Interviewer: The target is a cyclic nucleotide-binding domain-containing protein from Chloroflexota.

Target sequence: MGKLKVLRKCDIFRALDDKQLREAERMCDYEEFQAGTIICKQGNKEEKLYIIEHGTVGIILEAGPLAQRQVQAVTNNEVFGWSAMLDPYVCTATVKALENTKVLAFNGQELSGLCITRPEIGCRISRGVARVVASRLRQAYAQLLGVTALI

Starting minibinder: SKDIIKFIIRELKVLVKILKNYPSNEGELEELYEIAADILEFLGKNSDPEFIEELKKILEELEDLIEKAQ

Computed backbone of the complex, before any changes:
Amino acid sequence: MGKLKVLRKCDIFRALDDKQLREAERMCDYEEFQAGTIICKQGNKEEKLYIIEHGTVGIILEAGPLAQRQVQAVTNNEVFGWSAMLDPYVCTATVKALENTKVLAFNGQELSGLCITRPEIGCRISRGVARVVASRLRQAYAQLLGVTALI
Amino acid sequence: SKDIIKFIIRELKVLVKILKNYPSNEGELEELYEIAADILEFLGKNSDPEFIEELKKILEELEDLIEKAQ
């Protein structure tokens, strides 16, 4: 069934062995969002880390009600919401479902707790999160260079 | 634009917090340092002081992490 398939493909969980993946599988539940749903609003508390099974969410920066910018899109087998594992547990950007989206949801503090009690899992997850964040930073930096290179 | 820079700074802050709590190797830390340093140099050329202080703080934290990884 679908949970393990998604977890094996996700960058933060695919380095786990089968035992470790089944531990992660027991911690997550399916959730669904209709197109247009604001999953987390910038500045609000972020409680869950999500992995998309099917769908697309937009990562949106808000400078004010009329100043919104979508900077990234997140789709199948990709993760968002990793700030749920980290103090102060705050959404760094608004996350909006761009279409009907089905996700695996982890309580961020429970996932953090697993990483603390099982350091070998924590090491593998943290390296996976670092890879994802670094990739998204590179994408955002490339966008910045592209905008400024038109002099 | 300002929005992309704000996003990058926010994600860098998140990443530093992750790496403080979940160890990483020196090579990965140095790569992140280079990205942050490149952005700071870019901002210096564009005179946007509000982000410069945040990036300097991030660079200091990354330097500390790199030193500990050695």
């Amino acid at each position: 069934m679908g949970k393990l398939k998604v977890l094996r493909k996700c960058d933060i969980f695919r380095a786990l062995d089968d035992k470790q993946l089944r531990e992660a599988e027991r911690m997550c539940d399916y959730e669904e969002f209709q197109a247009g749903t604001i999953i987390c609003k910038q500045g609000n508390k972020e409680e869950k880390l999500y992995i998309i099974e099917h769908g697309t969410v937009g990562i949106i920066l808000e400078a004010g009600p009329l100043a919104q910018r979508q900077v990234q899109a997140v789709t199948n087998n990709e993760v968002f919401g990793w700030s749920a594992m980290l103090d102060p547990y705050v959404c760094t950007a608004t996350v909006k479902a761009l279409e009907n989206t089905k996700v695996l949801a982890f309580n961020g503090q429970e996932l953090s707790g697993l990483c603390i009690t099982r350091p070998e899992i924590g090491c593998r997850i943290s390296r996976g999160v670092a890879r994802v964040v670094a990739s998204r930073l590179r994408q955002a930096y490339a966008q910045l260079l592209g905008v400024t290179a038109l002099i | 634009s300002k929005d992309i820079i704000k996003f990058i700074i926010r994600e860098l802050k998140v990443l530093v917090k992750i790496l403080k709590n979940y160890p990483s190797n020196e090579g990965e830390l140095e790569e992140l340092y280079e990205i942050a340093a490149d952005i700071l140099e870019f901002l210096g050329k564009n005179s946007d002081p509000e982000f410069i202080e945040e990036l300097k703080k991030i660079l200091e934290e990354l330097e500390d992490l790199i030193e500990k990884a050695q």

Designer: Every structure, gain, loss and neutral result here is computed rather than measured.

Interviewer: The first step mutates the binder with p.Phe7Trp, p.Ile8Leu, p.Ile18Met and p.Leu32Lys. What happens?

Designer: Originally, Phe7 touches target Ile59, Leu61, Ala93 and Ala140. Ile8 meets target Leu137 and Ala140, Ile18 target Leu86, Ser126 and Val129, and Leu32 target Ala134. The result is a predicted loss. Trp7 trades Ile59 and Ala93 for target Val71 and Gln72, while Lys32 lies against target Arg131. Excess bulk or like charges could be responsible.

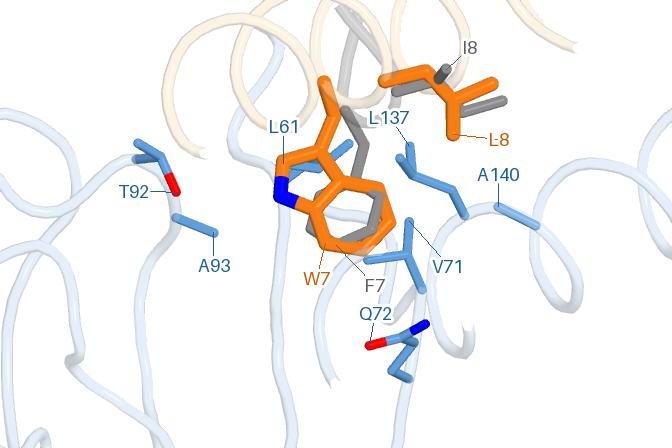
Binder p.Phe7Trp and p.Ile8Leu near target Leu61, Gln72 and Leu137, with old side chains gray, new ones orange and target residues blue. These views use one predicted model apiece and draw its polar contacts as dashes; the description keeps to bonds found in a majority of the models.

Interviewer: From the start again, what about p.Phe7Tyr, p.Tyr22Gly, p.Asn25Glu and p.Asn46Glu?

Designer: Phe7 occupies that same pocket, loop residue Tyr22 touches target Cys115, Gly122 and Ser126, Asn25 grazes target Arg127, and Asn46 has no lasting contact. The set is predicted to be tolerated, leaving the baseline unchanged. Tyr7 keeps the pocket, and a Glu25 salt bridge to Arg127 may offset the lost Tyr22 contacts.

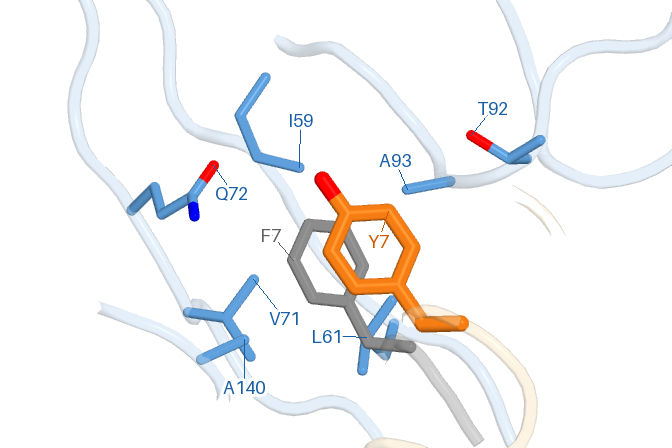
Binder p.Phe7Tyr among target Ile59, Leu61 and Ala93.

Interviewer: And p.Leu12Trp alone?

Designer: Leu12, in the first helix, rests against target Leu137. Tryptophan is predicted to weaken binding. It finds no additional partner, so its double ring may be too large here.

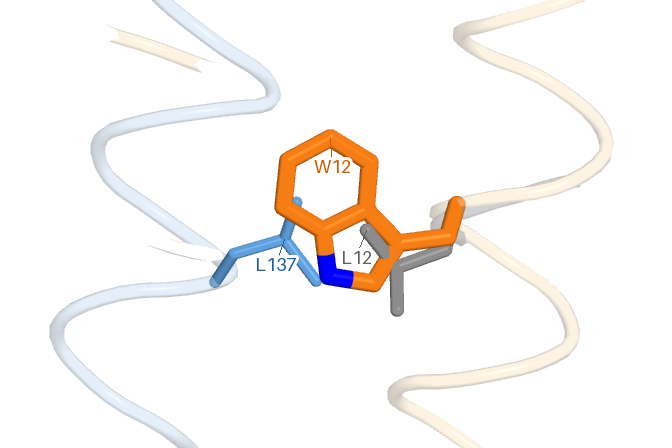
Binder p.Leu12Trp beside target Leu137.

Interviewer: What about p.Phe7Tyr with p.Leu12Glu?

Designer: The old residues touch the target's Leu61 pocket and Leu137, respectively. This variant is expected to be a weaker binder. Tyr7 hydrogen-bonds to target Gln72, but Glu12 puts a charge against nonpolar Leu137, the likelier cause.

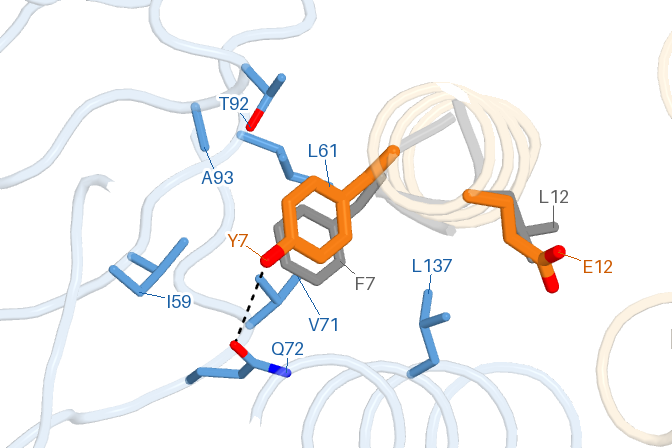
Binder p.Phe7Tyr and p.Leu12Glu with target Leu61, Gln72 and Leu137.

Interviewer: How does p.Asn25Trp fare?

Designer: Asn25 only brushes target Arg127. The predicted effect is neutral, so the baseline stays. Trp25 lies against that arginine, apparently adding little.

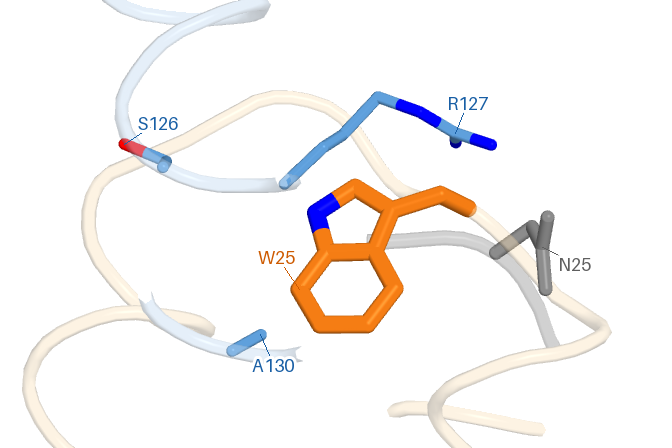
Binder p.Asn25Trp near target Ser126, Arg127 and Ala130.

Interviewer: Next come p.Phe7Gln, p.Ile8Tyr, p.Glu28Val and p.Ile39Leu.

Designer: Phe7 and Ile8 share target Ala140. In the second helix, Glu28 pairs with target Arg127 and Ile39 touches target Tyr141. The predicted loss is large, and the binder cannot be placed reliably. Removing the ring from a hydrophobic pocket is one plausible cause.

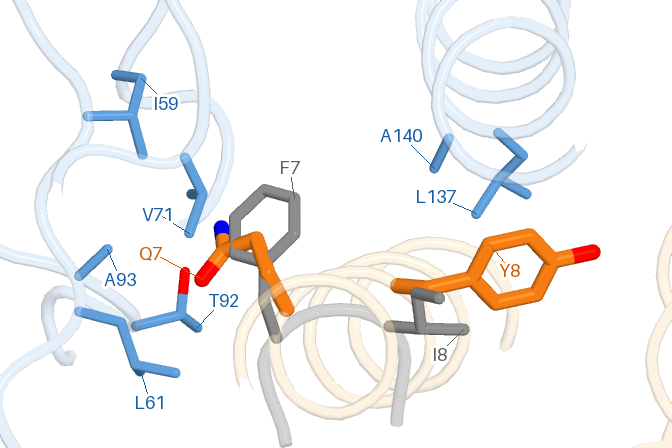
Binder p.Phe7Gln and p.Ile8Tyr with target Leu61, Leu137 and Ala140.

Interviewer: What does p.Val14Ile do?

Designer: Valine, in the first helix, hardly reaches target Trp82, Ser83 and Leu86. Isoleucine is predicted to strengthen binding and joins the baseline. It settles against Trp82, suggesting that the extra carbon closes a small gap.

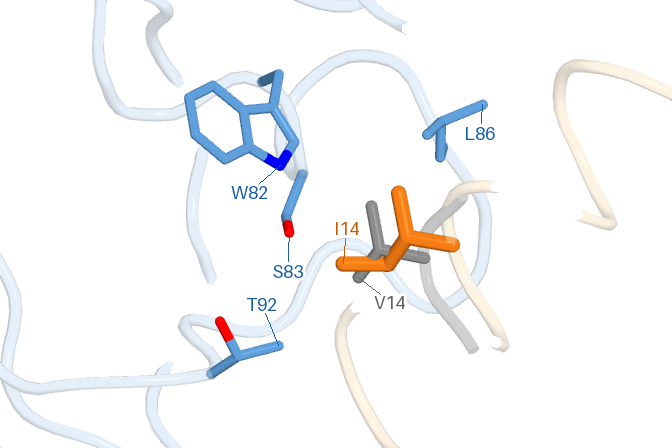
Binder p.Val14Ile beside target Trp82, Ser83 and Leu86.

Interviewer: And p.Arg10Leu with p.Pro23Ala?

Designer: Arg10 hydrogen-bonds to the backbone of target Thr92, and Pro23's backbone to target Arg127. Predicted binding is about the same, and neither mutation is kept. Both bonds disappear, perhaps offset by Leu10 touching Thr92 and binder Asp3 pairing with target Arg69.

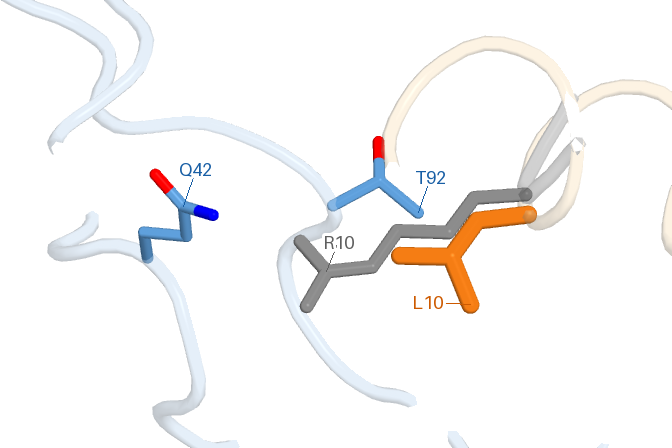
Binder p.Arg10Leu near target Gln42 and Thr92.

Interviewer: How about p.Ile8Met and p.Ile18Leu?

Designer: Ile8 now touches target Leu137, Ala140 and Tyr141, and Ile18 target Leu86, Ser126, Val129 and Ala130. The pair gives a predicted gain and is carried forward. Their partners hardly change, though binder Glu11 gains a hydrogen bond to target Trp82 and Asp3 a salt bridge to target Arg69. Side chains unbranched near the backbone may suit the helix better, but neither mutation is isolated.

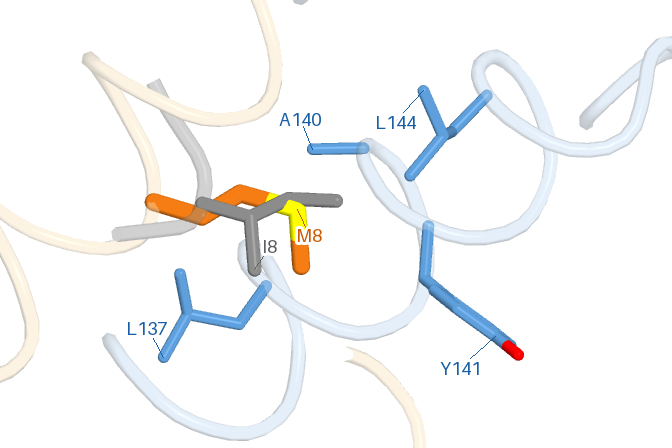
Binder p.Ile8Met among target Leu137, Ala140, Tyr141 and Leu144.

Interviewer: The next step combines p.Ile5Thr, p.Leu15Glu, p.Tyr22Trp and p.Glu28Arg.

Designer: Ile5 touches target Leu144, Leu15 target Val129, Ala130 and Val133, and Tyr22 the patch around target Cys123. Glu28 now pairs with target Arg131. The set is predicted to be severely damaging, with no dependable bound arrangement. Burying Glu15 and facing arginine with arginine are both suspects.

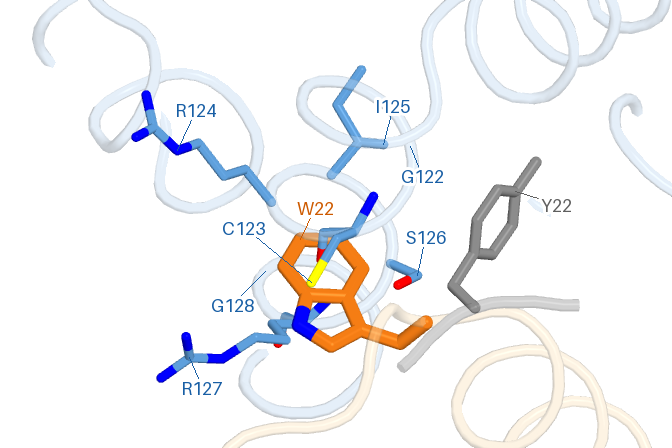
Binder p.Tyr22Trp, laid onto the earlier pose, near target Gly122, Cys123 and Ser126.

Interviewer: What of p.Glu31Arg and p.Asp38Ser, in the second helix?

Designer: Glu31 forms a salt bridge with target Arg138, and Asp38 contacts target Tyr141. The mutations are predicted to diminish binding sharply. Both new residues merely skim those partners, and binder Glu28 loses its bridge to target Arg131. This arginine-rich stretch probably disfavors added positive charge.

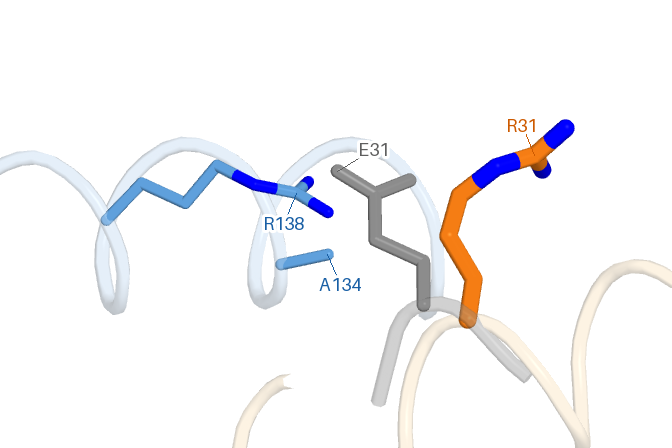
Binder p.Glu31Arg beside target Ala134 and Arg138.

Interviewer: And p.Asp3Trp with p.Glu11Gln?

Designer: Asp3 pairs with target Arg69, while Glu11 hydrogen-bonds to target Trp82 and Thr92. The changes are predicted to be tolerated but are not kept. Trp3 spreads across target Leu61 to Ala63 and Ala67 to Arg69, and Gln11 touches target Leu137. Wider packing may balance the lost polar bonds.

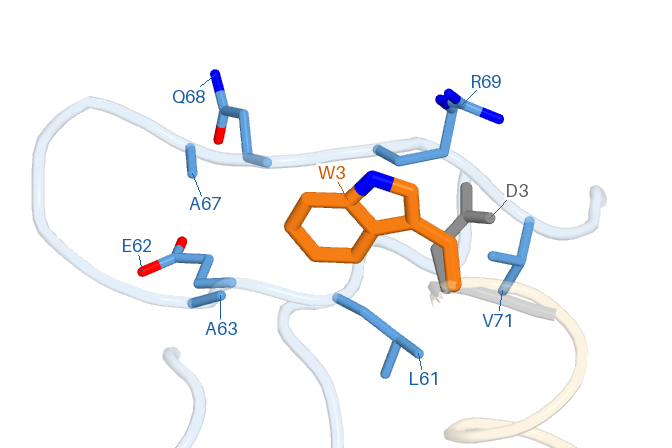
Binder p.Asp3Trp near target Leu61, Ala63 and Arg69, with the old binder laid onto the new pose.

Interviewer: What comes of p.Phe7Tyr with p.Phe42Tyr?

Designer: Phe7 sits among target Ile59, Leu61, Thr92 and Ala93, and Phe42 against target Leu144 and Leu145. This variant is expected to be a stronger binder and becomes the baseline. Tyr7 exchanges Ile59 for target Ala140, while Tyr42 keeps the same partners. These contacts don't clearly explain the gain.

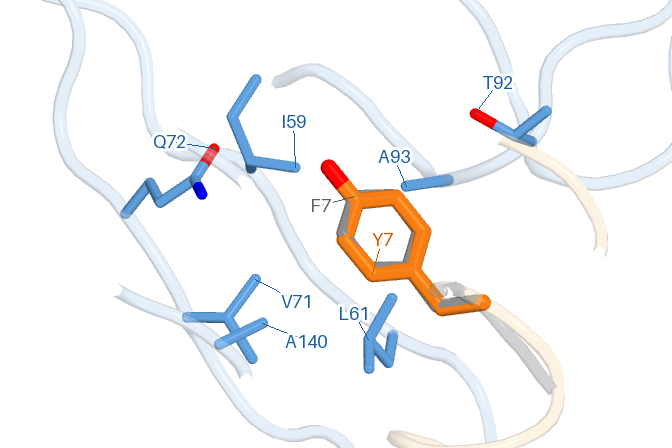
Binder p.Phe7Tyr among target Leu61, Thr92, Ala93 and Ala140.

Interviewer: Then p.Asp3Val and p.Ile4Leu?

Designer: Both old residues contact target Arg69, and Ile4 also reaches target Leu61, Ala140, Gln143 and Leu144. No real change is predicted, so the baseline holds. Both positions lose Arg69, but Val3 against target Leu61 and Ala63 may compensate.

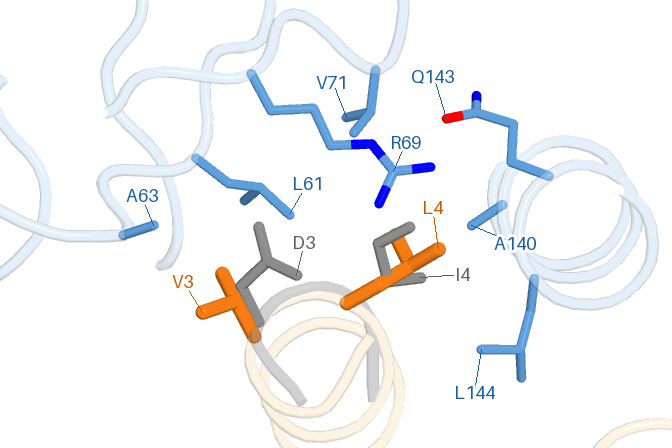
Binder p.Asp3Val and p.Ile4Leu near target Leu61, Arg69 and Leu144.

Interviewer: What about p.Leu12Phe, p.Asn21Met, p.Tyr22Ala and p.Ile35Leu?

Designer: Leu12 touches target Leu137, Asn21 has no regular partner, Tyr22 covers the target's Cys115 and Cys123 patch, and Ile35 meets target Ala134, Leu137 and Arg138. The combination is predicted to be advantageous, and all four are kept. Met21 reaches target Leu86, Ser112 and Cys115, possibly taking over as Ala22 retains only Cys123. Phe12, smaller than tryptophan and uncharged, stays on Leu137, and Leu35 meets target Arg138 and Tyr141. No single mutation can take the credit.

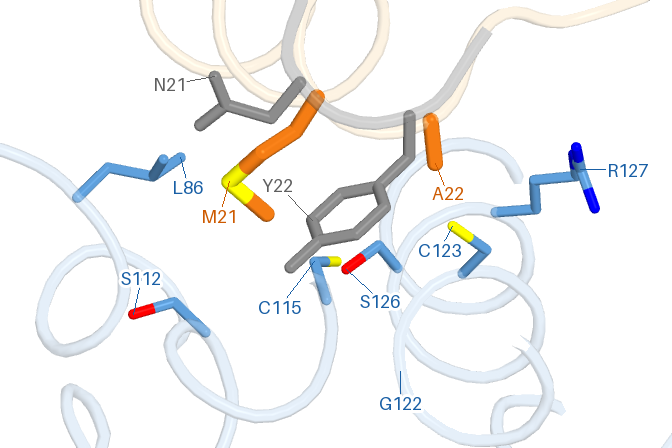
Binder p.Asn21Met and p.Tyr22Ala near target Leu86, Ser112, Cys115 and Cys123.

Interviewer: And p.Leu15Met with p.Pro23Trp?

Designer: Leu15 lies against target Ala130, Val133 and Ala134, and Pro23's backbone bonds to target Arg127. A large loss is predicted. Those contacts survive and Met15 adds target Leu137, so they offer no explanation. Leucine's shape or proline's rigidity may matter.

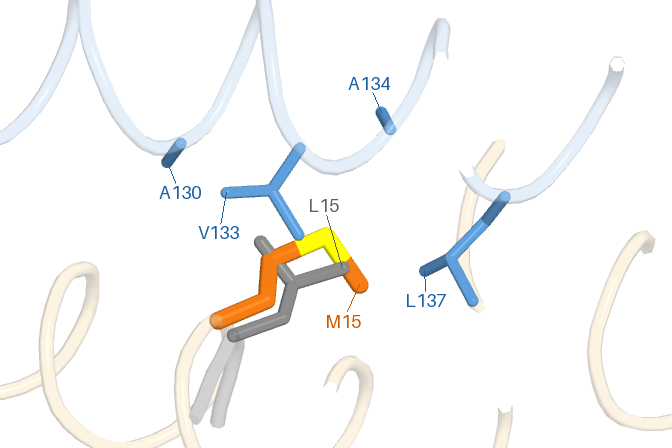
Binder p.Leu15Met among target Ala130, Val133, Ala134 and Leu137.

Interviewer: Which design comes out best?

Designer: The one carrying p.Phe7Tyr, p.Ile8Met, p.Leu12Phe, p.Val14Ile, p.Ile18Leu, p.Asn21Met, p.Tyr22Ala, p.Ile35Leu and p.Phe42Tyr. It shows a large predicted gain over the start, with a confidently modelled interface.

Final sequence: SKDIIKYMIREFKILVKLLKMAPSNEGELEELYELAADILEYLGKNSDPEFIEELKKILEELEDLIEKAQ

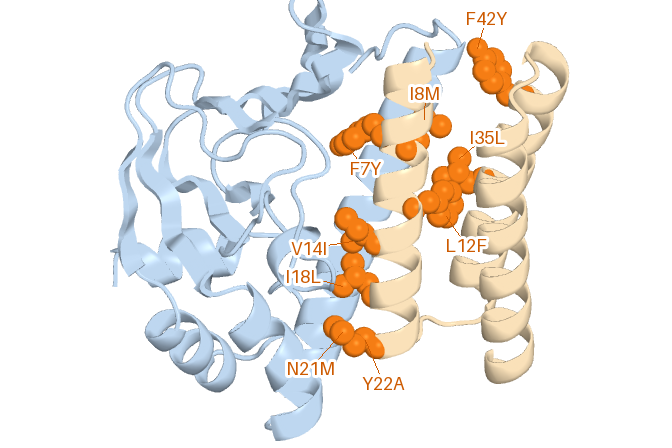
The final complex, with the target pale blue, the binder pale orange and changed side chains as orange spheres.

Interviewer: So what does this target want from a binder?

Designer: The predictions favor a largely hydrophobic face on the first helix: Tyr7 in the target's Leu61 pocket, Met8 and Phe12 on target Leu137, Ile14 on target Trp82, Leu15 on target Val133, and Leu18 and Met21 by target Leu86. On the second helix, they favor Leu35 and Tyr42 along target Tyr141 to Leu145, and acidic residues at 28 and 31 near the target's arginines, although the Glu31 salt bridge is absent from the final model. Binder positions 3, 4, 10, 11, 22 and 25 appear more forgiving.

The predictions disfavor tryptophan at binder position 12. Less certainly, because those mutations come in groups, they also argue against tryptophan or glutamine at 7, glutamate at 12 or 15, arginine at 28 or 31, and pairing methionine at 15 with tryptophan at 23.